Student: The target is an acyl carrier protein from Bacillota, with this sequence: MNEVKEKIRQFLSRFFYSNDIQDDDNILEMDTVNSLFTMQLLMFLESEFKFQVSNEDIDLENFKSINAIVNYLRKKGVS

The starting binder is an antibody Fv: VH: EVKLQESGGGLVQPGGSLKLSCATSGFTIRKYDMYWVRQTPEKRLEWVAYIISFSSRTYYPDTVKGRFTISRDNAKNTLYLQMSRLKSEDTAMYYCARFDIITGMTYWGQGTTVTVSS VL: DIVLTQSPSSLSASLGDTITITCHASQNDNSFLSWYQQKPGNIPKLLIYKASSLQTGVPSRFSGSGSGTGFTLTISSLQPEDIATYYCQQLGSNSVTFGGGTKLEIK

Where does it sit?

Tutor: On a largely helical face, with loop residues such as Asp31, Val33 and Asn34. Heavy-chain loops surround Ser35 and reach a hydrophobic patch around Met39, Leu42, Ile58 and Leu60, while the light chain meets Leu36 and Met43. H: and L: mark the antibody's heavy and light chains, each numbered sequentially, and unprefixed residues are the target's. All structures and binding effects here are predictions, not experimental findings.

Student: Round one is H:I101Y, in CDR-H3, where the isoleucine rests against Thr38, Leu42, Ile58 and Leu60. True or false: predicted binding stays about equal?

Tutor: False. The variant is predicted to bind better and becomes the current lead. H:Tyr101 touches Thr38 and Leu60. Its broad ring may cover that surface better, though the contacts alone don't explain the gain.

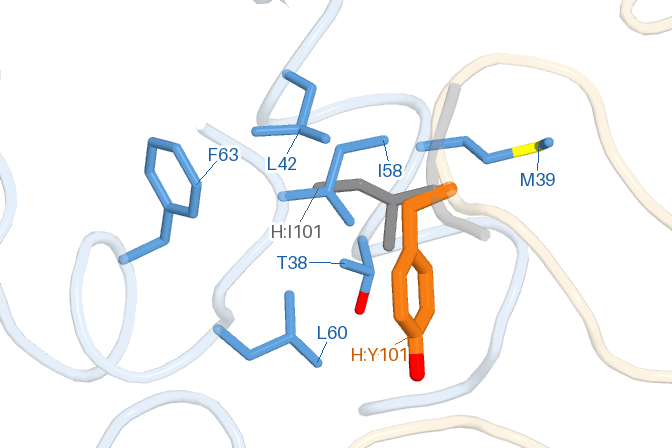
H:I101Y near Thr38, Leu42, Ile58 and Leu60, with the old side chain gray, the new one orange and target residues blue. Here and below, any dashes link polar atoms that lie close in one sampled model; the text counts only contacts that most of the models share.

Student: L:D29Q changes a CDR-L1 aspartate with no steady target contact. Stronger, weaker or no change?

Tutor: Weaker, in the prediction. Glutamine finds no partner either, and H:Phe54 loses Leu28. The cause is unclear.

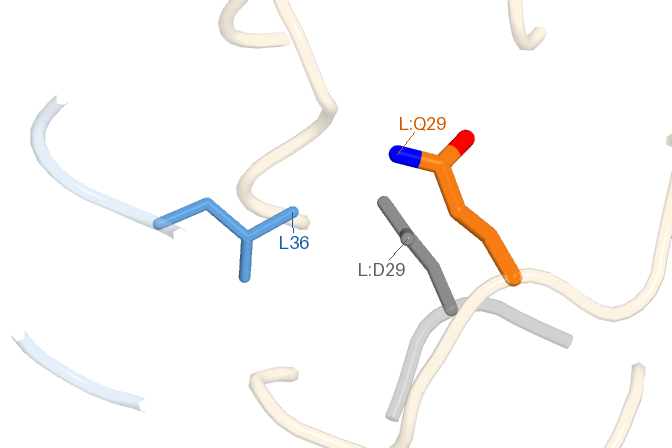
L:D29Q, shown with Leu36.

Student: H:Asp33, in CDR-H1, hydrogen-bonds to Ser35. Does H:D33S strengthen the hold?

Tutor: No, predicted binding gets much weaker. Serine keeps a bond to Ser35, but H:Tyr59 loses Val33 and Asn34. A hydroxyl may be a poor substitute for the charged carboxylate.

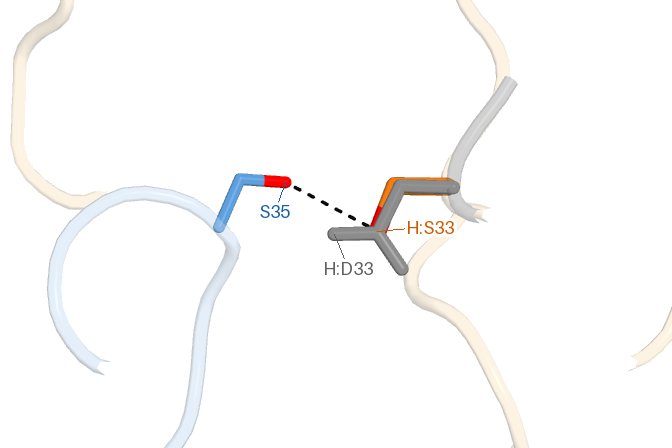
H:D33S beside Ser35.

Student: H:Y101V comes with L:S93Y. The tyrosine touches Thr38 and Leu60, and the CDR-L3 serine bonds to Asn34 through its backbone. Is it true that this pair matches the current lead?

Tutor: No, it is predicted to bind worse. H:Val101 adds Leu42 and Ile58, L:Tyr93 keeps the backbone bond, and H:Lys31 gains a salt bridge to Asp59. Losing the ring may outweigh all that, but the edits aren't separated.

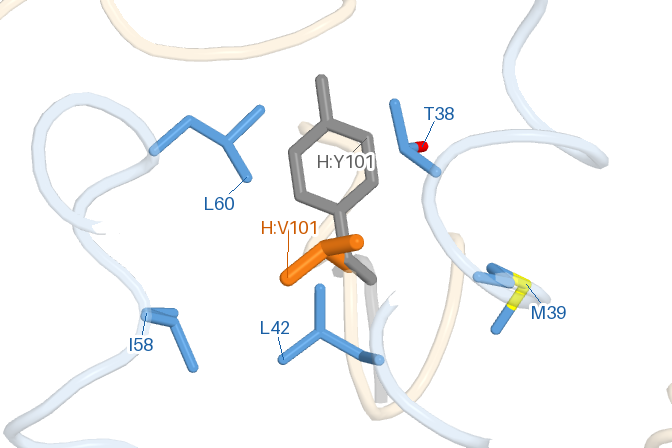
H:Y101V with Thr38, Leu42, Ile58 and Leu60.

Student: L:D29F puts a ring on that unengaged aspartate position. Which bin: stronger, weaker or unchanged?

Tutor: About unchanged in the model, so it isn't kept. Phenylalanine makes no steady contact, although L:Asn94 gains a hydrogen bond to Asn34. This position seems to offer little direct grip.

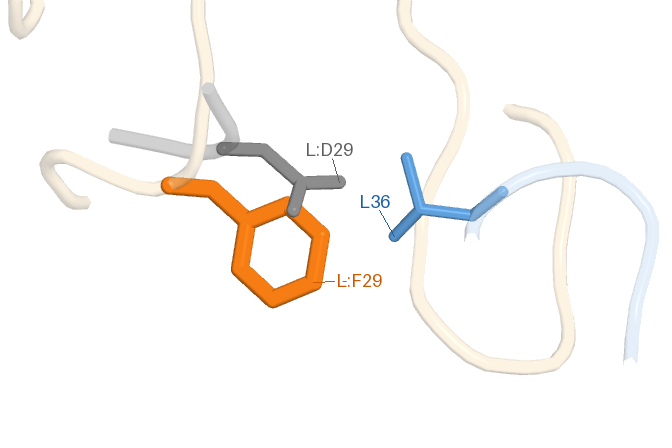
L:D29F, shown with Leu36.

Student: Now H:R57L with L:G92S. The CDR-H2 arginine bonds to the backbone of Glu29 and Met30 and leans on Asp31, while the glycine grazes Leu36. Do they tighten binding?

Tutor: No, computed binding falls sharply. H:Leu57 still touches Asp31, but its side chain cannot donate hydrogen bonds. L:Ser92 only grazes Leu36, and H:Tyr50 loses Ser35. The missing bonds are a plausible cause, though replacing a flexible glycine could also matter.

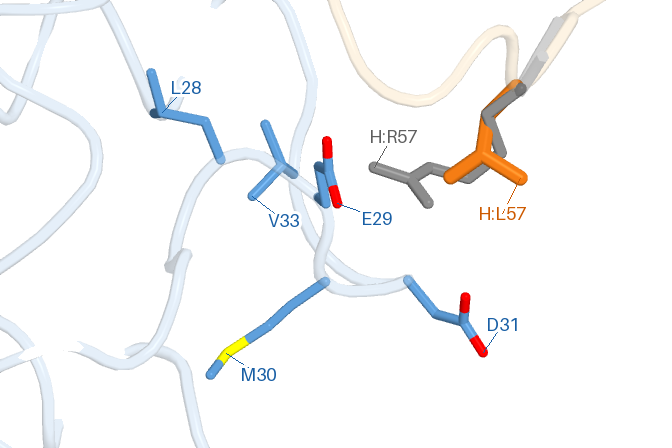
H:R57L near Glu29, Met30 and Asp31.

Student: H:D33E lengthens the acid that bonds to Ser35. True or false: it binds about as well?

Tutor: False, it is predicted to be far worse. Glutamate still bonds to Ser35, and H:Tyr101 gains Ser35 and Met39, but H:Tyr35 and H:Tyr50 lose Ser35 and H:Ile52 loses Asn34. The extra methylene probably disturbs a closely fitted cluster.

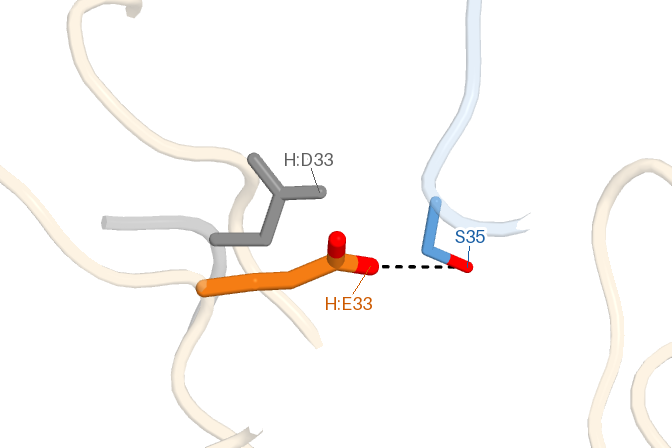
H:D33E beside Ser35.

Student: H:Y101I restores isoleucine against Thr38 and Leu60, while L:L91Q replaces a CDR-L3 leucine lying on Ser35 and Leu36. Stronger, weaker or the same?

Tutor: Much weaker by prediction, with no reliable placement on the target. The starting design docks with H:Ile101, so suspicion falls on L:Gln91, a polar amide where a hydrophobic side chain met Leu36.

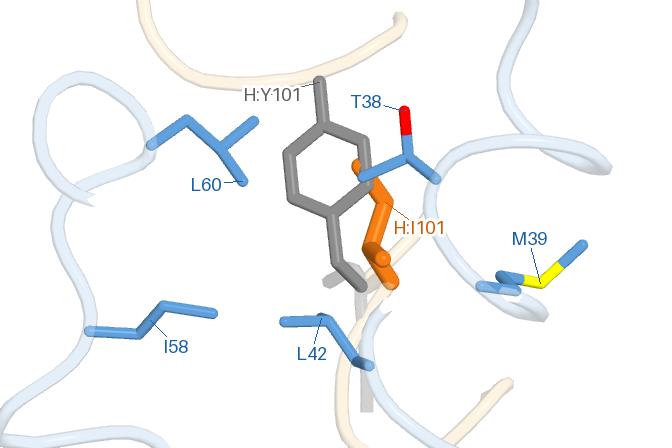
H:Y101I with Thr38, Leu42, Ile58 and Leu60.

Student: H:Phe99, in CDR-H3, presses on Ser35 and Met39. Does H:F99H improve the hold?

Tutor: No, modelled binding stays roughly where it was, and the current lead stands. Histidine gives up Ser35 but keeps Met39, so a smaller, more polar ring seems sufficient.

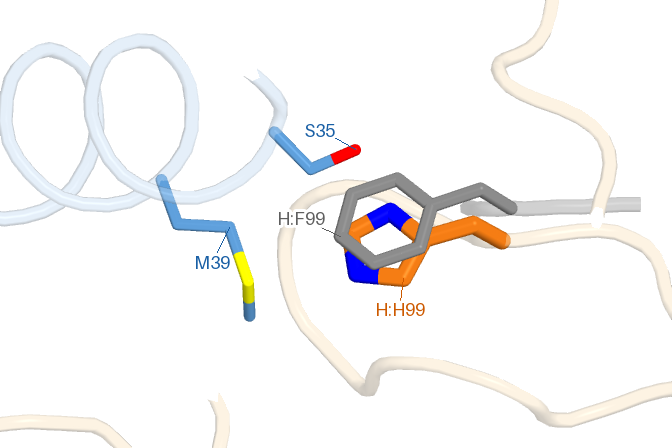
H:F99H with Ser35 and Met39.

Student: H:D33Q gives Ser35's partner a longer, neutral amide. My claim is that binding stays level. True?

Tutor: False. Predicted binding is far worse, and no dependable pose emerges. Glutamine changes both length and charge, and each may matter here.

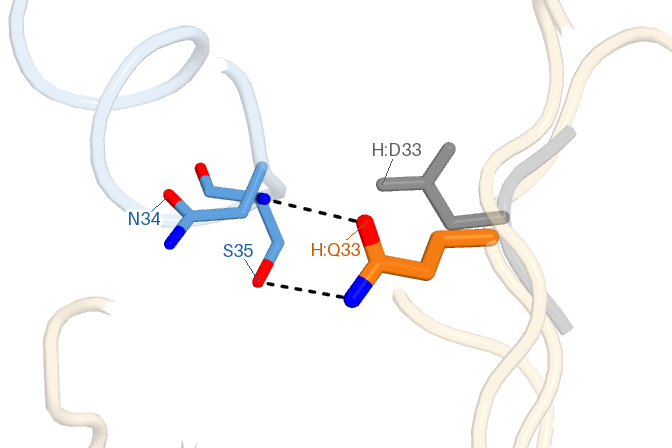
H:D33Q near Asn34 and Ser35.

Student: H:I102T alters a CDR-H3 isoleucine nestled against Val53 and Ile58. How would you sort it?

Tutor: As a much weaker predicted binder. Threonine hydrogen-bonds to Asn55 but loses both hydrophobic contacts, and H:Tyr50 comes off Ser35. The polar bond apparently cannot repay the lost burial.

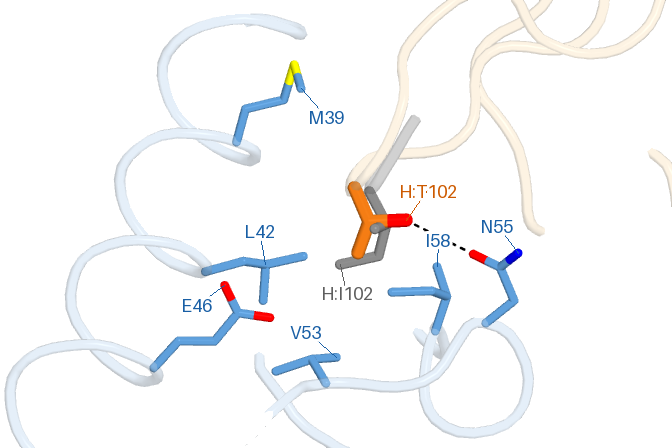
H:I102T among Leu42, Val53, Asn55 and Ile58.

Student: H:Y32W comes with L:S93W. The CDR-H1 tyrosine just brushes Ile58, and the serine has its backbone bond to Asn34. Is the grip stronger?

Tutor: No, it is computed to be weaker. H:Trp32 settles on Ile58, and L:Trp93 keeps the bond while touching Phe15, Asn34, Leu36 and Phe37. Yet H:Tyr50 loses Ser35. The added bulk may shift the antibody, though neither edit can be singled out.

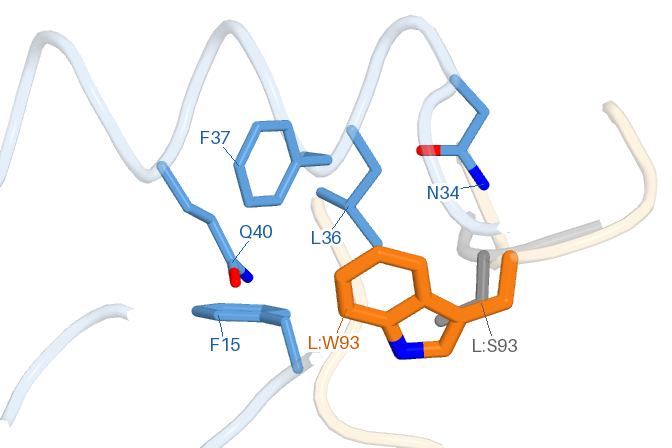
L:S93W with Phe15, Asn34, Leu36 and Phe37.

Student: H:F99T removes the ring lying on Ser35 and Met39. True or false: the variant and the current lead bind about equally?

Tutor: False, the prediction is far worse. Threonine touches Ser35 but misses Met39, and a new salt bridge from H:Arg30 to Glu29 doesn't compensate. Since histidine keeps Met39 and is tolerated, a ring reaching that methionine seems important.

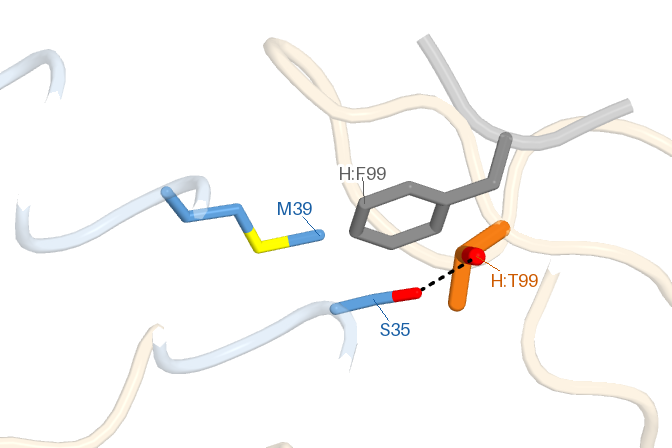
H:F99T with Ser35 and Met39.

Student: H:D33N keeps the size of the aspartate bonded to Ser35 but drops its charge. Stronger, weaker or no change?

Tutor: Much weaker, as modelled. Asparagine bonds to Ser35's backbone instead. H:Tyr50 gains a bond to Ser35, but H:Tyr35 loses its own, H:Ile52 leaves Asn34 and H:Tyr59 releases Val33. Together, the substitutions suggest this spot needs both aspartate's charge and its length.

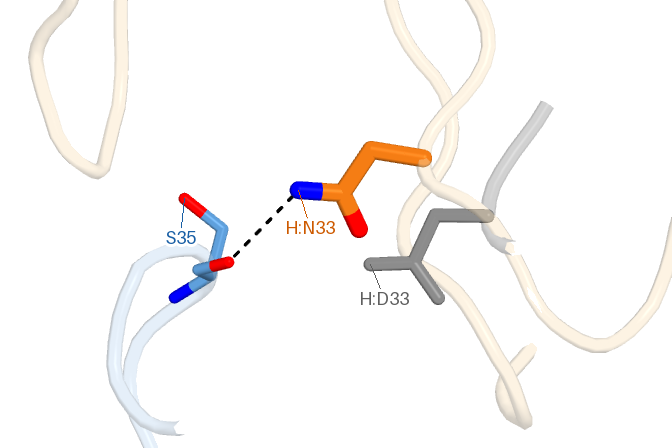
H:D33N beside Ser35.

Student: H:I52L and H:R57K both sit in CDR-H2. The isoleucine touches Val33 and Asn34, and the arginine bonds to the Glu29 and Met30 backbone and contacts Asp31. Do they strengthen binding?

Tutor: Yes, predicted binding improves, and both enter the current lead. H:Leu52 keeps Val33 and Asn34, while H:Lys57 bonds to Asp31's backbone. Leucine may fit more comfortably, or lysine may suit this acidic loop better, but the credit can't be divided.

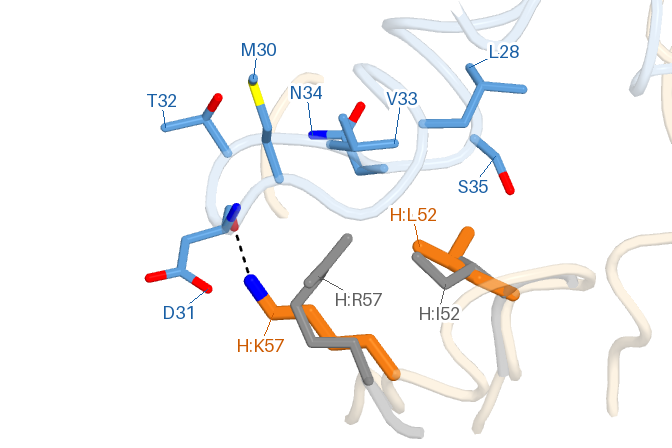
H:R57K and H:I52L near Asp31, Val33 and Asn34.

Student: Take H:D100R with L:N30L. The CDR-H3 aspartate rests on Asn55, and the CDR-L1 asparagine skims Leu36 and Gln40. Is it true that binding holds steady?

Tutor: No, it is predicted to be far worse. H:Arg100 bonds to Asn55's backbone and touches Asn55 and Ile58, L:Leu30 skims Gln40, and H:Tyr101 and L:Leu91 gain Met39. These contacts don't account for the drop, and either edit could be responsible.

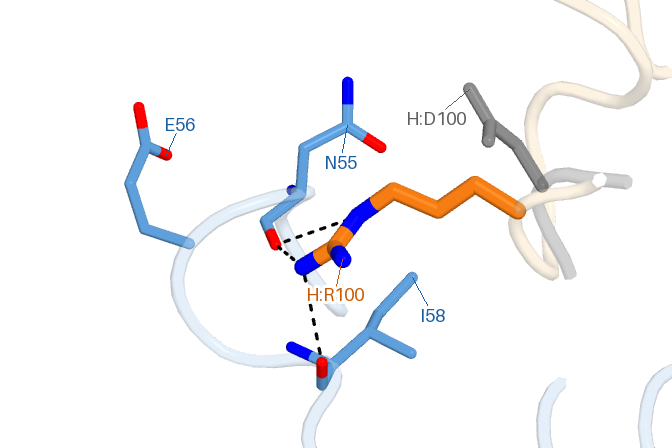
H:D100R with Asn55, Glu56 and Ile58.

Student: H:F99H returns, with H:I102Q. The phenylalanine covers Ser35 and Met39. The isoleucine now meets Leu42, Asn55 and Ile58, with a backbone bond to Asn55. Which bin?

Tutor: Weaker, by prediction. H:His99 keeps Met39. H:Gln102 bonds to Glu46 and Val53's backbone and still touches Ile58, but loses Leu42 and Asn55. Histidine alone was neutral in an earlier lead, so glutamine is the likelier cause, echoing threonine's poor showing here.

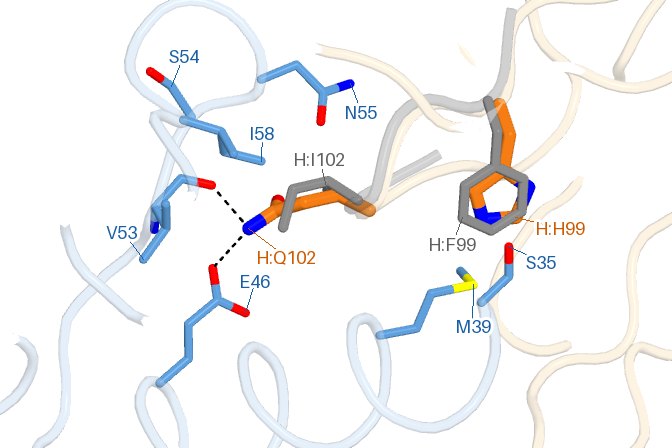
H:I102Q and H:F99H with Met39, Glu46, Val53 and Ile58.

Student: Which design comes out best overall?

Tutor: The one carrying H:I101Y, H:I52L and H:R57K. It is predicted to bind far better than the start, with a confidently modelled interface. Its sequence is: VH: EVKLQESGGGLVQPGGSLKLSCATSGFTIRKYDMYWVRQTPEKRLEWVAYILSFSSKTYYPDTVKGRFTISRDNAKNTLYLQMSRLKSEDTAMYYCARFDYITGMTYWGQGTTVTVSS VL: DIVLTQSPSSLSASLGDTITITCHASQNDNSFLSWYQQKPGNIPKLLIYKASSLQTGVPSRFSGSGSGTGFTLTISSLQPEDIATYYCQQLGSNSVTFGGGTKLEIK

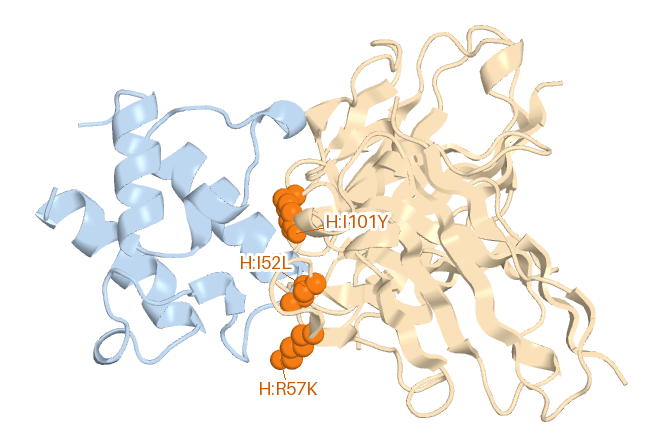
The final complex, with the target pale blue, the binder pale orange and side chains changed from the start as orange spheres.

Student: So what does this target want from a binder?

Tutor: The predictions favor a precise fit around Ser35, with H:Asp33 and H:Tyr35 hydrogen-bonding to it and H:Tyr50 alongside. On the hydrophobic patch, they favor a ring at H:99 reaching Met39, tyrosine at H:101 over Thr38, Ile58 and Leu60, and isoleucine at H:102 against Leu42 and Ile58. H:Phe54 covers Leu28 and Leu60.

Along the loop from Asp31 to Asn34, they favor H:Leu52 together with H:Lys57, whose amine can bond to the target's backbone, and H:Tyr59 holding Val33. L:Leu91 probably needs to stay hydrophobic beside Leu36, while L:Phe32 covers Met39 and Met43.

They disfavor replacing H:Asp33, even conservatively, shrinking H:99 to threonine, or making H:102 polar. Extra contacts alone are a poor guide, since several variants gain them and are still predicted to bind worse.